Client: A tyrosine in a loop stands out at this site on the splicing factor Cactin C-terminal domain-containing protein. What does a nanobody need there?

The target is: MVAEEQALQREARKGMTDEEAEFSVEASLDNQVYLWSDKYRPRKPRYFNRVHTGFEWNKYNQTHYDMDNPPPKIVQGYKFNIFYPDLIDKSTTPEYFLTSCPDNRDFAILRFHAGPPYEDIAFKIVNREWEYSYKRGFRCQFHNNIFQLWFHFKRYRYRR

The starting nanobody is: QVQLQESGGGLVQAGGSLRLSCTASGRTFSIILAGWFRQAPGKEREFVATVTWSSGSTDYADSVKGRFTISRDNAKNTVYLQMNSLKPEDTAVYYCAALVMRRGEEIRMAEYWGQGTQVTVSS

Computed backbone of the complex, before any changes:
Amino acid sequence: MVAEEQALQREARKGMTDEEAEFSVEASLDNQVYLWSDKYRPRKPRYFNRVHTGFEWNKYNQTHYDMDNPPPKIVQGYKFNIFYPDLIDKSTTPEYFLTSCPDNRDFAILRFHAGPPYEDIAFKIVNREWEYSYKRGFRCQFHNNIFQLWFHFKRYRYRR
Amino acid sequence: QVQLQESGGGLVQAGGSLRLSCTASGRTFSIILAGWFRQAPGKEREFVATVTWSSGSTDYADSVKGRFTISRDNAKNTVYLQMNSLKPEDTAVYYCAALVMRRGEEIRMAEYWGQGTQVTVSS
């Protein structure tokens, strides 16, 4: 691992907890045609992603479970850290695209796009509504050559 | 393409007030989340305040809570930051940012940033 990549890895690993595991299973993309490919050799970005699991507590579960008898664990969120150290145009923030999986609507394909020399990269994720609160951990930013997209899923409260 | 344009910065005495505005413009889009960040010389950019567009729910950095108020006008695609009881440590370039959704064959998400507006608080 080159020194630059090691620095990116150290930065991306900040804040990792016992409830988070590495998440590195990519989704396949259809053939990608890059108009810039004769000027820059296309390559996929490297990354360090995490998935967060935990117990889902809602009003129903609070009456049937407690900390001694918890409900099953579920995926509660993700932290994507995509490394773009050689991005030609750093003045634009990388984008992402969400598409429901046609075979199974419980999942979505999350695709990242930044531009040359980087190919798009995609991941299959749980398809639930996102919590867009910065205070609750939402991040969508490009800083120090790392595109961060961090989110947790909303906790639905069944009837009050 | 969505553009964010800030206004309202300037020079103000400690204890004074300023109101920043940021208007998003472009072809068909929806704002999901908008907010303000700031960067003082030699420091990293820091979170100031955000508002969730659909609900109006707000979040603030501890350093500005009680002094700053974020609000939005859905019809004008505009987010505001009312800054009261300003202190010299509030001196920074203030940036507007918005998470924007565009519909098409795919749902496209992107965060846009303004160019920044200088706020200077003299003692």
């Amino acid at each position: 691992m080159v020194a630059e990549e090691q620095a990116l890895q150290r930065e991306a690993r900040k804040g990792m907890t016992d409830e988070e595991a590495e998440f590195s299973v990519e989704a396949s993309l259809d053939n990608q045609v890059y108009l810039w490919s004769d000027k820059y050799r296309p390559r996929k970005p490297r990354y360090f992603n995490r998935v967060h699991t935990g117990f889902e507590w809602n009003k129903y579960n609070q009456t049937h479970y407690d900390m001694d008898n918890p409900p099953p664990k579920i995926v509660q969120g993700y932290k994507f850290n995509i490394f773009y150290p050689d991005l030609i145009d750093k003045s634009t923030t990388p984008e992402y695209f969400l598409t429901s999986c046609p075979d199974n609507r419980d999942f979505a394909i999350l695709r990242f796009h930044a531009g040359p020399p980087y190919e798009d990269i995609a991941f299959k994720i749980v398809n639930r509504e996102w919590e867009y609160s910065y205070k609750r951990g939402f991040r969508c930013q490009f800083h120090n050559n790392i595109f961060q997209l961090w989110f947790h899923f909303k906790r639905y409260r069944y009837r009050r | 393409q969505v553009q964010l344009q800030e206004s309202g910065g300037g020079l103000v005495q400690a204890g004074g007030s300023l109101r920043l505005s940021c208007t998003a413009s472009g072809r068909t889009f929806s704002i999901i989340l908008a907010g303000w960040f700031r960067q003082a010389p030699g420091k990293e950019r820091e979170f100031v305040a955000t508002v969730t567009w659909s609900s109006g729910s707000t979040d603030y950095a501890d350093s500005v809570k009680g002094r700053f108020t974020i609000s939005r006008d859905n019809a004008k695609n505009t987010v505001y930051l009312q800054m009261n009881s300003l202190k010299p440590e509030d001196t920074a370039v203030y940036y507007c940012a918005a998470l924007v959704m565009r519909r098409g064959e795919e749902i496209r998400m992107a965060e846009y940033w303004g160019q920044g507006t200088q706020v200077t608080v003299s003692s």

Consultant: Every structure and binding effect here is computed, not measured. Numbering is sequential along each chain, with no antibody scheme.

Client: In the binder's CDR1, I32 and L33 touch target Y132, and L33 also reaches target F138. Give me a call on I32V+L33V: keep, cut, or indifferent?

Consultant: Keep; predicted binding improves, making this the baseline. Both valines retain target Y132, while position 33 loses F138. Smaller side chains may fit better, though neither substitution is isolated.

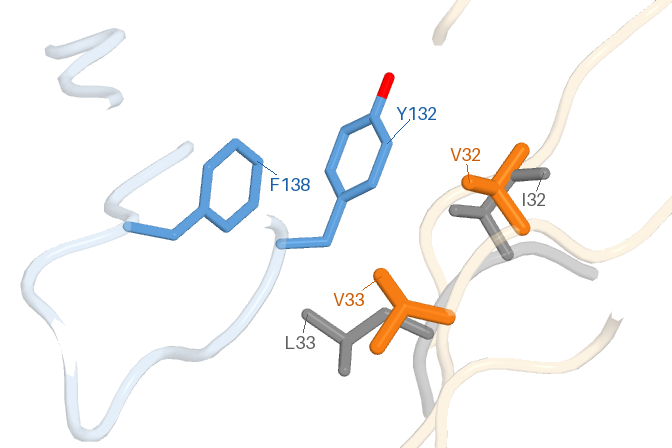
I32V+L33V beside target Y132 and F138, with old side chains gray, new ones orange and target residues blue. Only one of the repeated predictions is pictured each time, with dashes for its possible hydrogen bonds; the discussion ignores those that don't recur across predictions.

Client: In CDR2, T50 grazes target Y134, while D59 hydrogen-bonds to target S133 and touches K135. In CDR3, L99 meets target Y96, Y132 and F138, while R108 salt-bridges target E95 and touches F97. Should T50S+D59S+L99F+R108V be avoided?

Consultant: Yes, predicted binding drops sharply. No reliable pose emerges, so contacts cannot explain why.

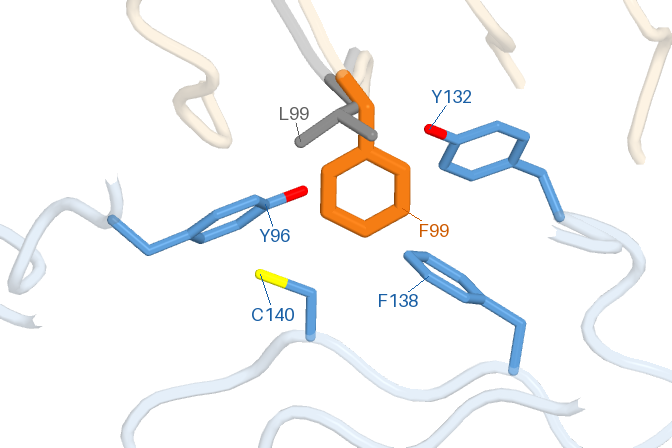
L99F with target Y96, Y132 and F138.

Client: CDR3's E111 hydrogen-bonds to target Y134 and touches C140. Claim: E111M binds better than the baseline. Agree or disagree?

Consultant: Agree, it is predicted to bind far better and becomes the baseline. Methionine loses the hydrogen bond but stays against target C140. This largely nonpolar patch probably prefers an uncharged side chain to a carboxylate.

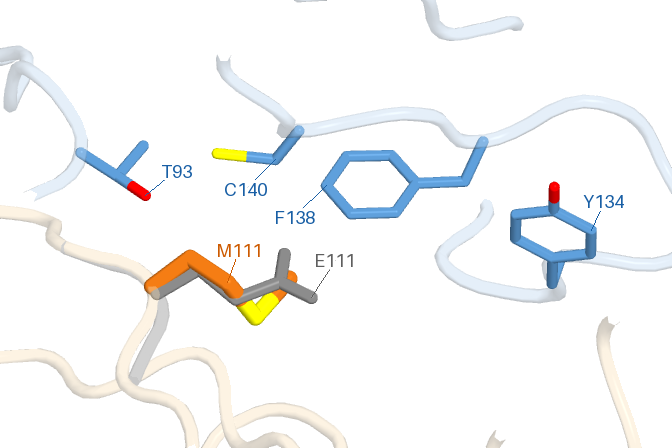
E111M with target Y134 and C140.

Client: Binder V32 rests on target Y132, and binder T50 skims target Y134. Does V32I+T50Y improve affinity?

Consultant: No, predicted affinity is steady, so the baseline stays. Isoleucine retains target Y132, tyrosine meets target Y134, and binder D59 adds a hydrogen bond to that residue's backbone. Extra contacts need not bring a gain.

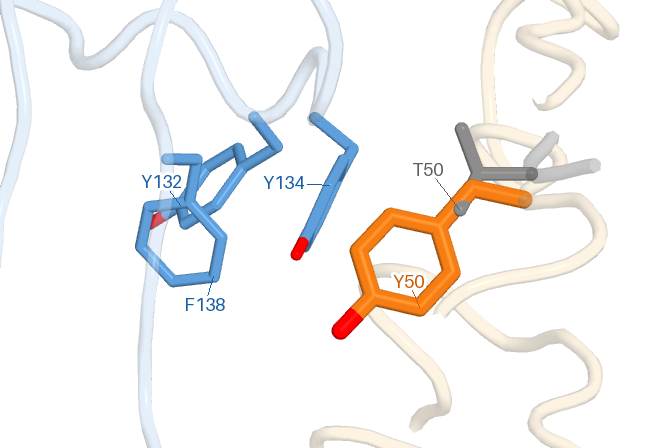
T50Y with target Y132, Y134 and F138.

Client: CDR3's I107 makes a backbone-to-backbone hydrogen bond with target L98. Keep, cut, or indifferent on I107V?

Consultant: Indifferent; modelled binding is flat, and the baseline stands. Valine preserves that bond to the target's strand, probably because it involves no side chain.

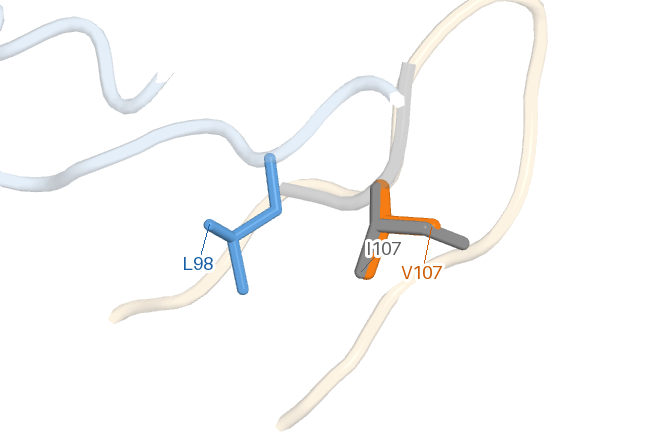
I107V with target L98.

Client: Binder D59 hydrogen-bonds to target S133 and leans on K135. Should D59P be avoided?

Consultant: Not necessarily; it's predicted to be neutral, though it isn't carried forward. Proline touches target K135 without the hydrogen bond, suggesting that bond adds little.

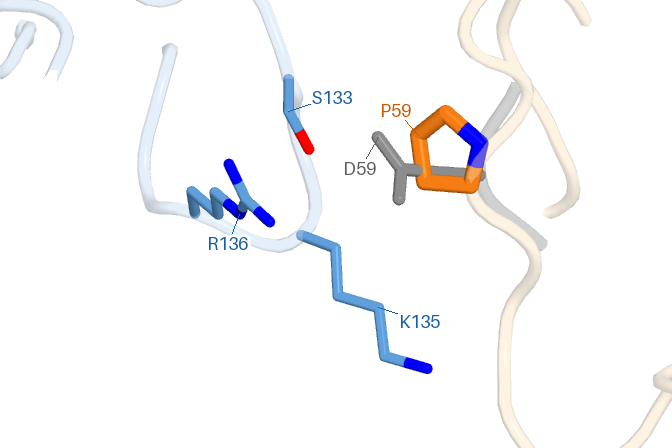
D59P with target S133 and K135.

Client: Binder L99 lies against target Y132 and F138, and binder R108 pairs with target E95. Claim: L99V+R108N beats the baseline. Agree?

Consultant: Disagree; it is expected to bind far worse. Valine reaches only target F138, and asparagine trades the salt bridge for a hydrogen bond. Lost aromatic packing is plausible, but either substitution could contribute.

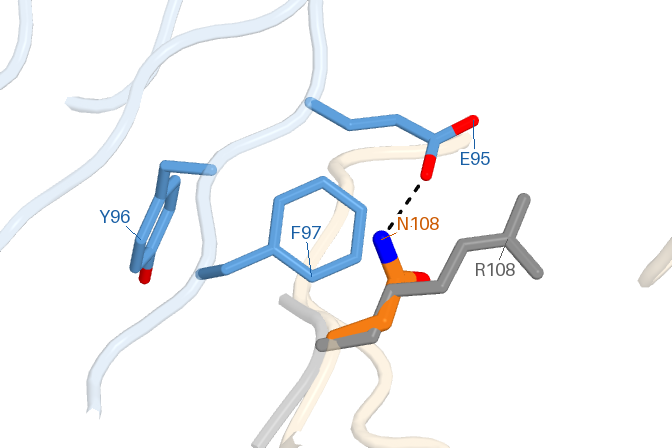
R108N with target E95 and F97.

Client: Binder V33 touches target Y132, while binder I107, R108 and M109 line target L98, E95 and Y96, respectively. Does V33L+I107F+R108F+M109D improve affinity?

Consultant: No, computed affinity drops steeply. Leucine reaches more aromatics, but the salt bridge and the backbone bond to target L98 disappear. Aspartate hydrogen-bonds to target Y96, though its charge may be costly there. The causes cannot be separated.

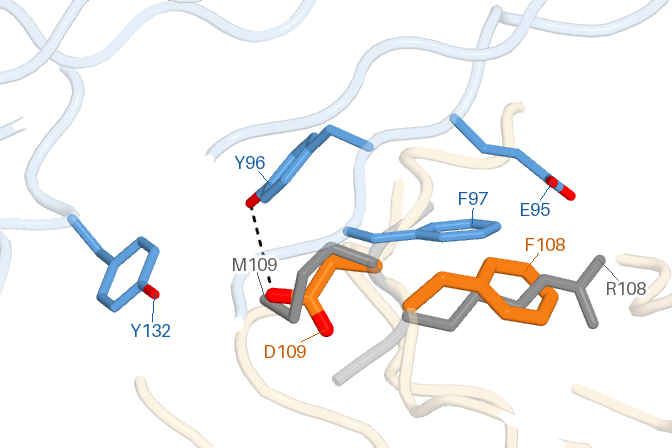
R108F+M109D with target E95, Y96 and F97.

Client: Binder I107 and M109 make backbone bonds to target L98 and Y96. What's your call on I107W+M109W?

Consultant: Indifferent; predicted binding is flat, so neither is adopted. Binder W107 loses its backbone bond, while W109 keeps its own and spreads over target Y96, F97 and L98. Gains and losses may cancel.

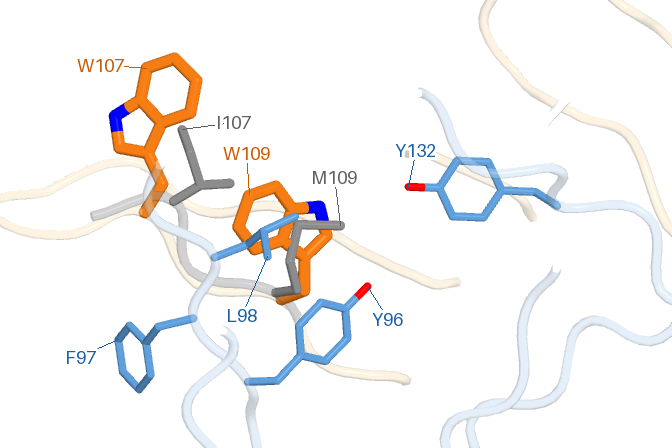
I107W+M109W with target Y96, F97 and L98.

Client: CDR3's E106 salt-bridges target R111, hydrogen-bonds to T99 and touches F97. Binder V32 and L99 meet target Y132, and binder D59 bonds to target S133. Should V32I+D59S+L99Y+E106K be avoided?

Consultant: Yes, modelled binding falls heavily, with no dependable pose to interpret. Tyrosine might crowd the interface, or lysine might repel target R111.

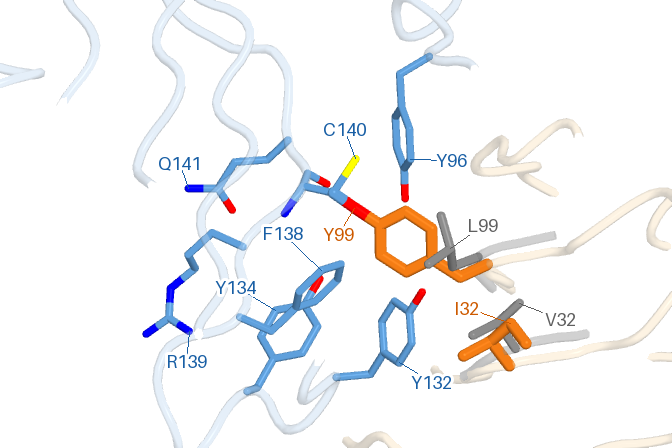
L99Y+V32I with target Y96, Y132 and F138.

Client: Binder V33 contacts target Y132, and binder D59 contacts target S133 and K135. Claim: V33Y+D59G is the better binder. Agree?

Consultant: Disagree; it is predicted to bind worse. Tyrosine switches to target F138, and glycine makes no lasting contact. Framework residues F37, F47 and Y60 lose contacts with target Y134 or K135, perhaps outweighing gains elsewhere.

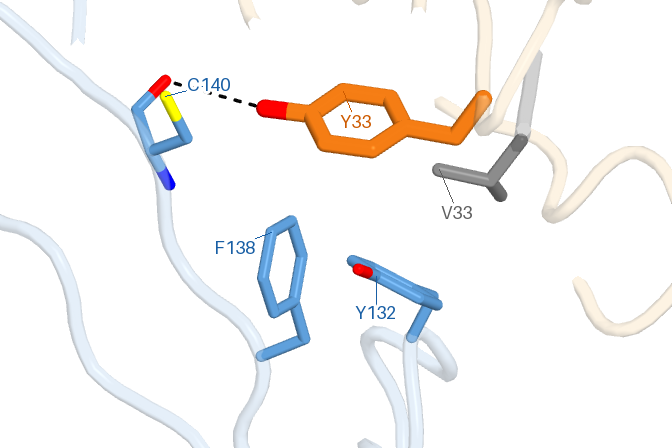
V33Y with target Y132 and F138.

Client: Binder D59 bonds to target S133, and binder R108 pairs with target E95. Can you tell me whether D59L+R108L improves affinity?

Consultant: No, predicted affinity plunges. The leucines lie against target Y134 and K135, and E95 and F97, without the polar bonds. Binder V33, F47 and Y60 also lose contacts, so a wider shift may be responsible.

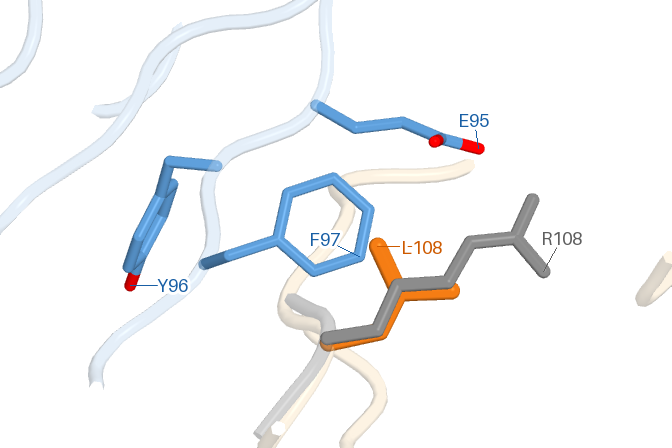
R108L with target E95 and F97.

Client: Binder E106 engages target F97, T99 and R111. Keep, cut, or indifferent on E106S?

Consultant: Indifferent; computed binding is flat, and E106 stays. Serine retains target F97 and the hydrogen bond to T99, so the lost salt bridge seems dispensable.

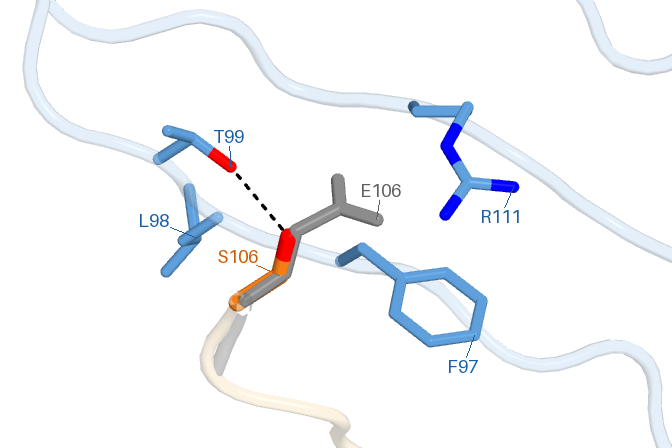
E106S with target F97, T99 and R111.

Client: Binder L99 nestles against target Y132 and F138. Should L99N be avoided?

Consultant: Yes, predicted binding drops sharply. Asparagine hydrogen-bonds to target Y96 but leaves both rings. As the side chains are similar in size, leucine's nonpolar packing is probably what matters.

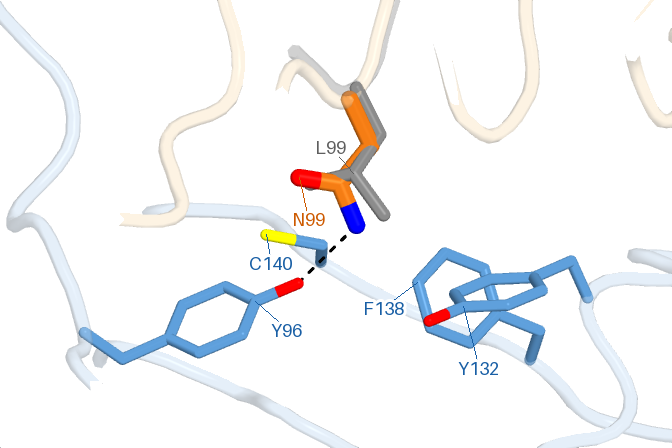
L99N with target Y96, Y132 and F138.

Client: Binder V32 touches target Y132, and binder R108 touches target E95 and F97. Claim: the V32G+R108S mutant binds better. Agree?

Consultant: Disagree; modelled binding is worse. Glycine lets go of target Y132, serine keeps only F97, and the backbone bond to target L98 is lost. Both binder loops may be less well seated.

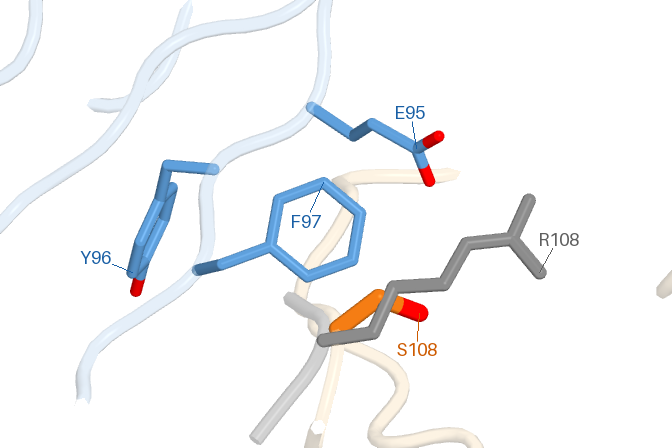
R108S with target E95 and F97.

Client: Binder I107 and M109 bond to the target's strand, while binder R108 salt-bridges target E95, which neighbouring binder A110 just brushes. Does I107V+R108G+M109F+A110K improve affinity?

Consultant: Yes, predicted affinity improves, and this mutant becomes the baseline. Both backbone bonds persist, phenylalanine covers target Y96 and L98, and lysine lies against E95. Broader packing and a relocated positive charge may offset the lost salt bridge, but no substitution earns the credit alone.

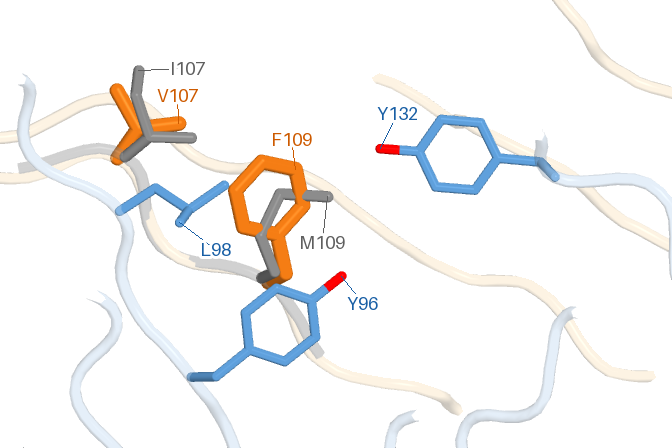
M109F+I107V with target Y96 and L98.

Client: Binder L99 touches target Y132 and F138, and binder K110 touches target E95. Your call on L99W+K110D?

Consultant: Cut; predicted binding worsens greatly. Without a trustworthy pose, reasons are guesses: tryptophan may be too bulky, and aspartate may repel target E95.

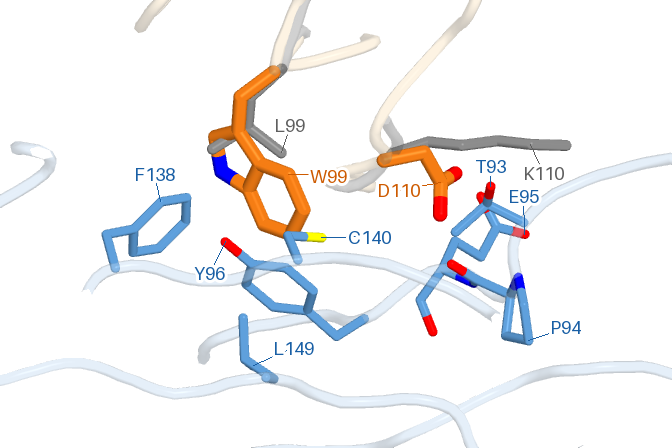
L99W+K110D laid onto the baseline's pose, with target E95, Y96 and F138.

Client: CDR2's T52 grazes target Y132. Should T52I be avoided?

Consultant: Not necessarily; it's predicted to be neutral, and the baseline holds. Isoleucine rests more fully on target Y132, which may already be adequately covered.

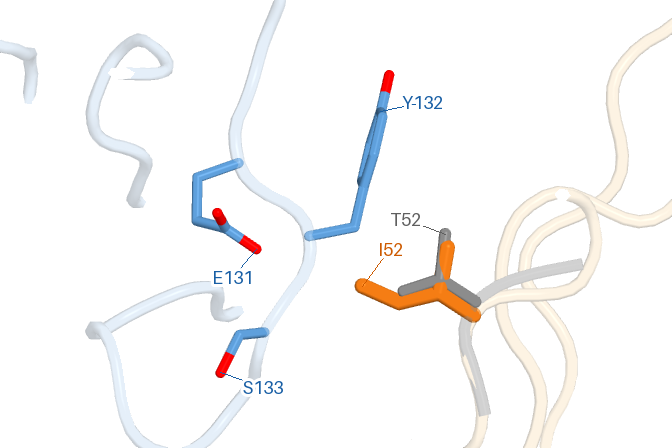
T52I with target Y132 and S133.

Client: Which design comes out best, and what does this target want?

Consultant: The best carries I32V+L33V+I107V+R108G+M109F+A110K+E111M. It is predicted to bind far better than the start, with a confidently modelled interface.

Its sequence is: QVQLQESGGGLVQAGGSLRLSCTASGRTFSIVVAGWFRQAPGKEREFVATVTWSSGSTDYADSVKGRFTISRDNAKNTVYLQMNSLKPEDTAVYYCAALVMRRGEEVGFKMYWGQGTQVTVSS

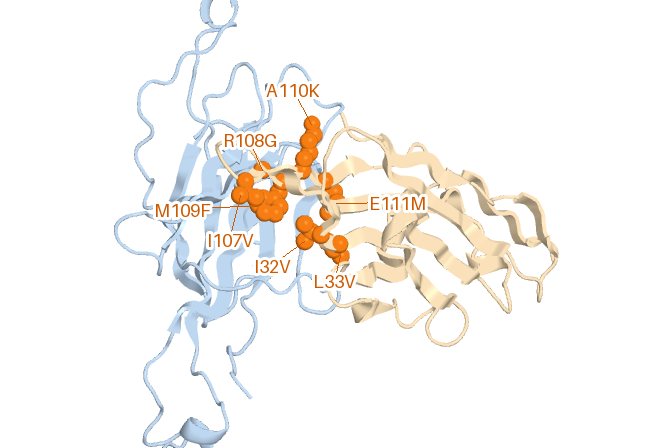
The final complex, with target pale blue, binder pale orange and side chains that differ from the start as orange spheres.

The predictions favor modest nonpolar side chains against the target's aromatic patch: binder V32 and V33 on target Y132, binder L99 on target Y132 and F138, and binder M111, the clearest single gain, on target C140. Framework F37 and F47 cover target Y134.

They also favor CDR3 pairing with the target's strand through the backbones of binder 107 and 109. Phenylalanine at 109 and lysine at 110 suit this arrangement together with V107 and G108. Binder positions 52, 59 and 106 each tolerate the single substitution tried.

Avoid replacing binder L99, since every mutant that does so is predicted to bind far worse, although only asparagine is tested alone. Avoid glutamate at 111, and be cautious with glycine at 32, aspartate at 109 or 110, and removing R108 without the accompanying CDR3 substitutions, though those warnings come only from combined substitutions.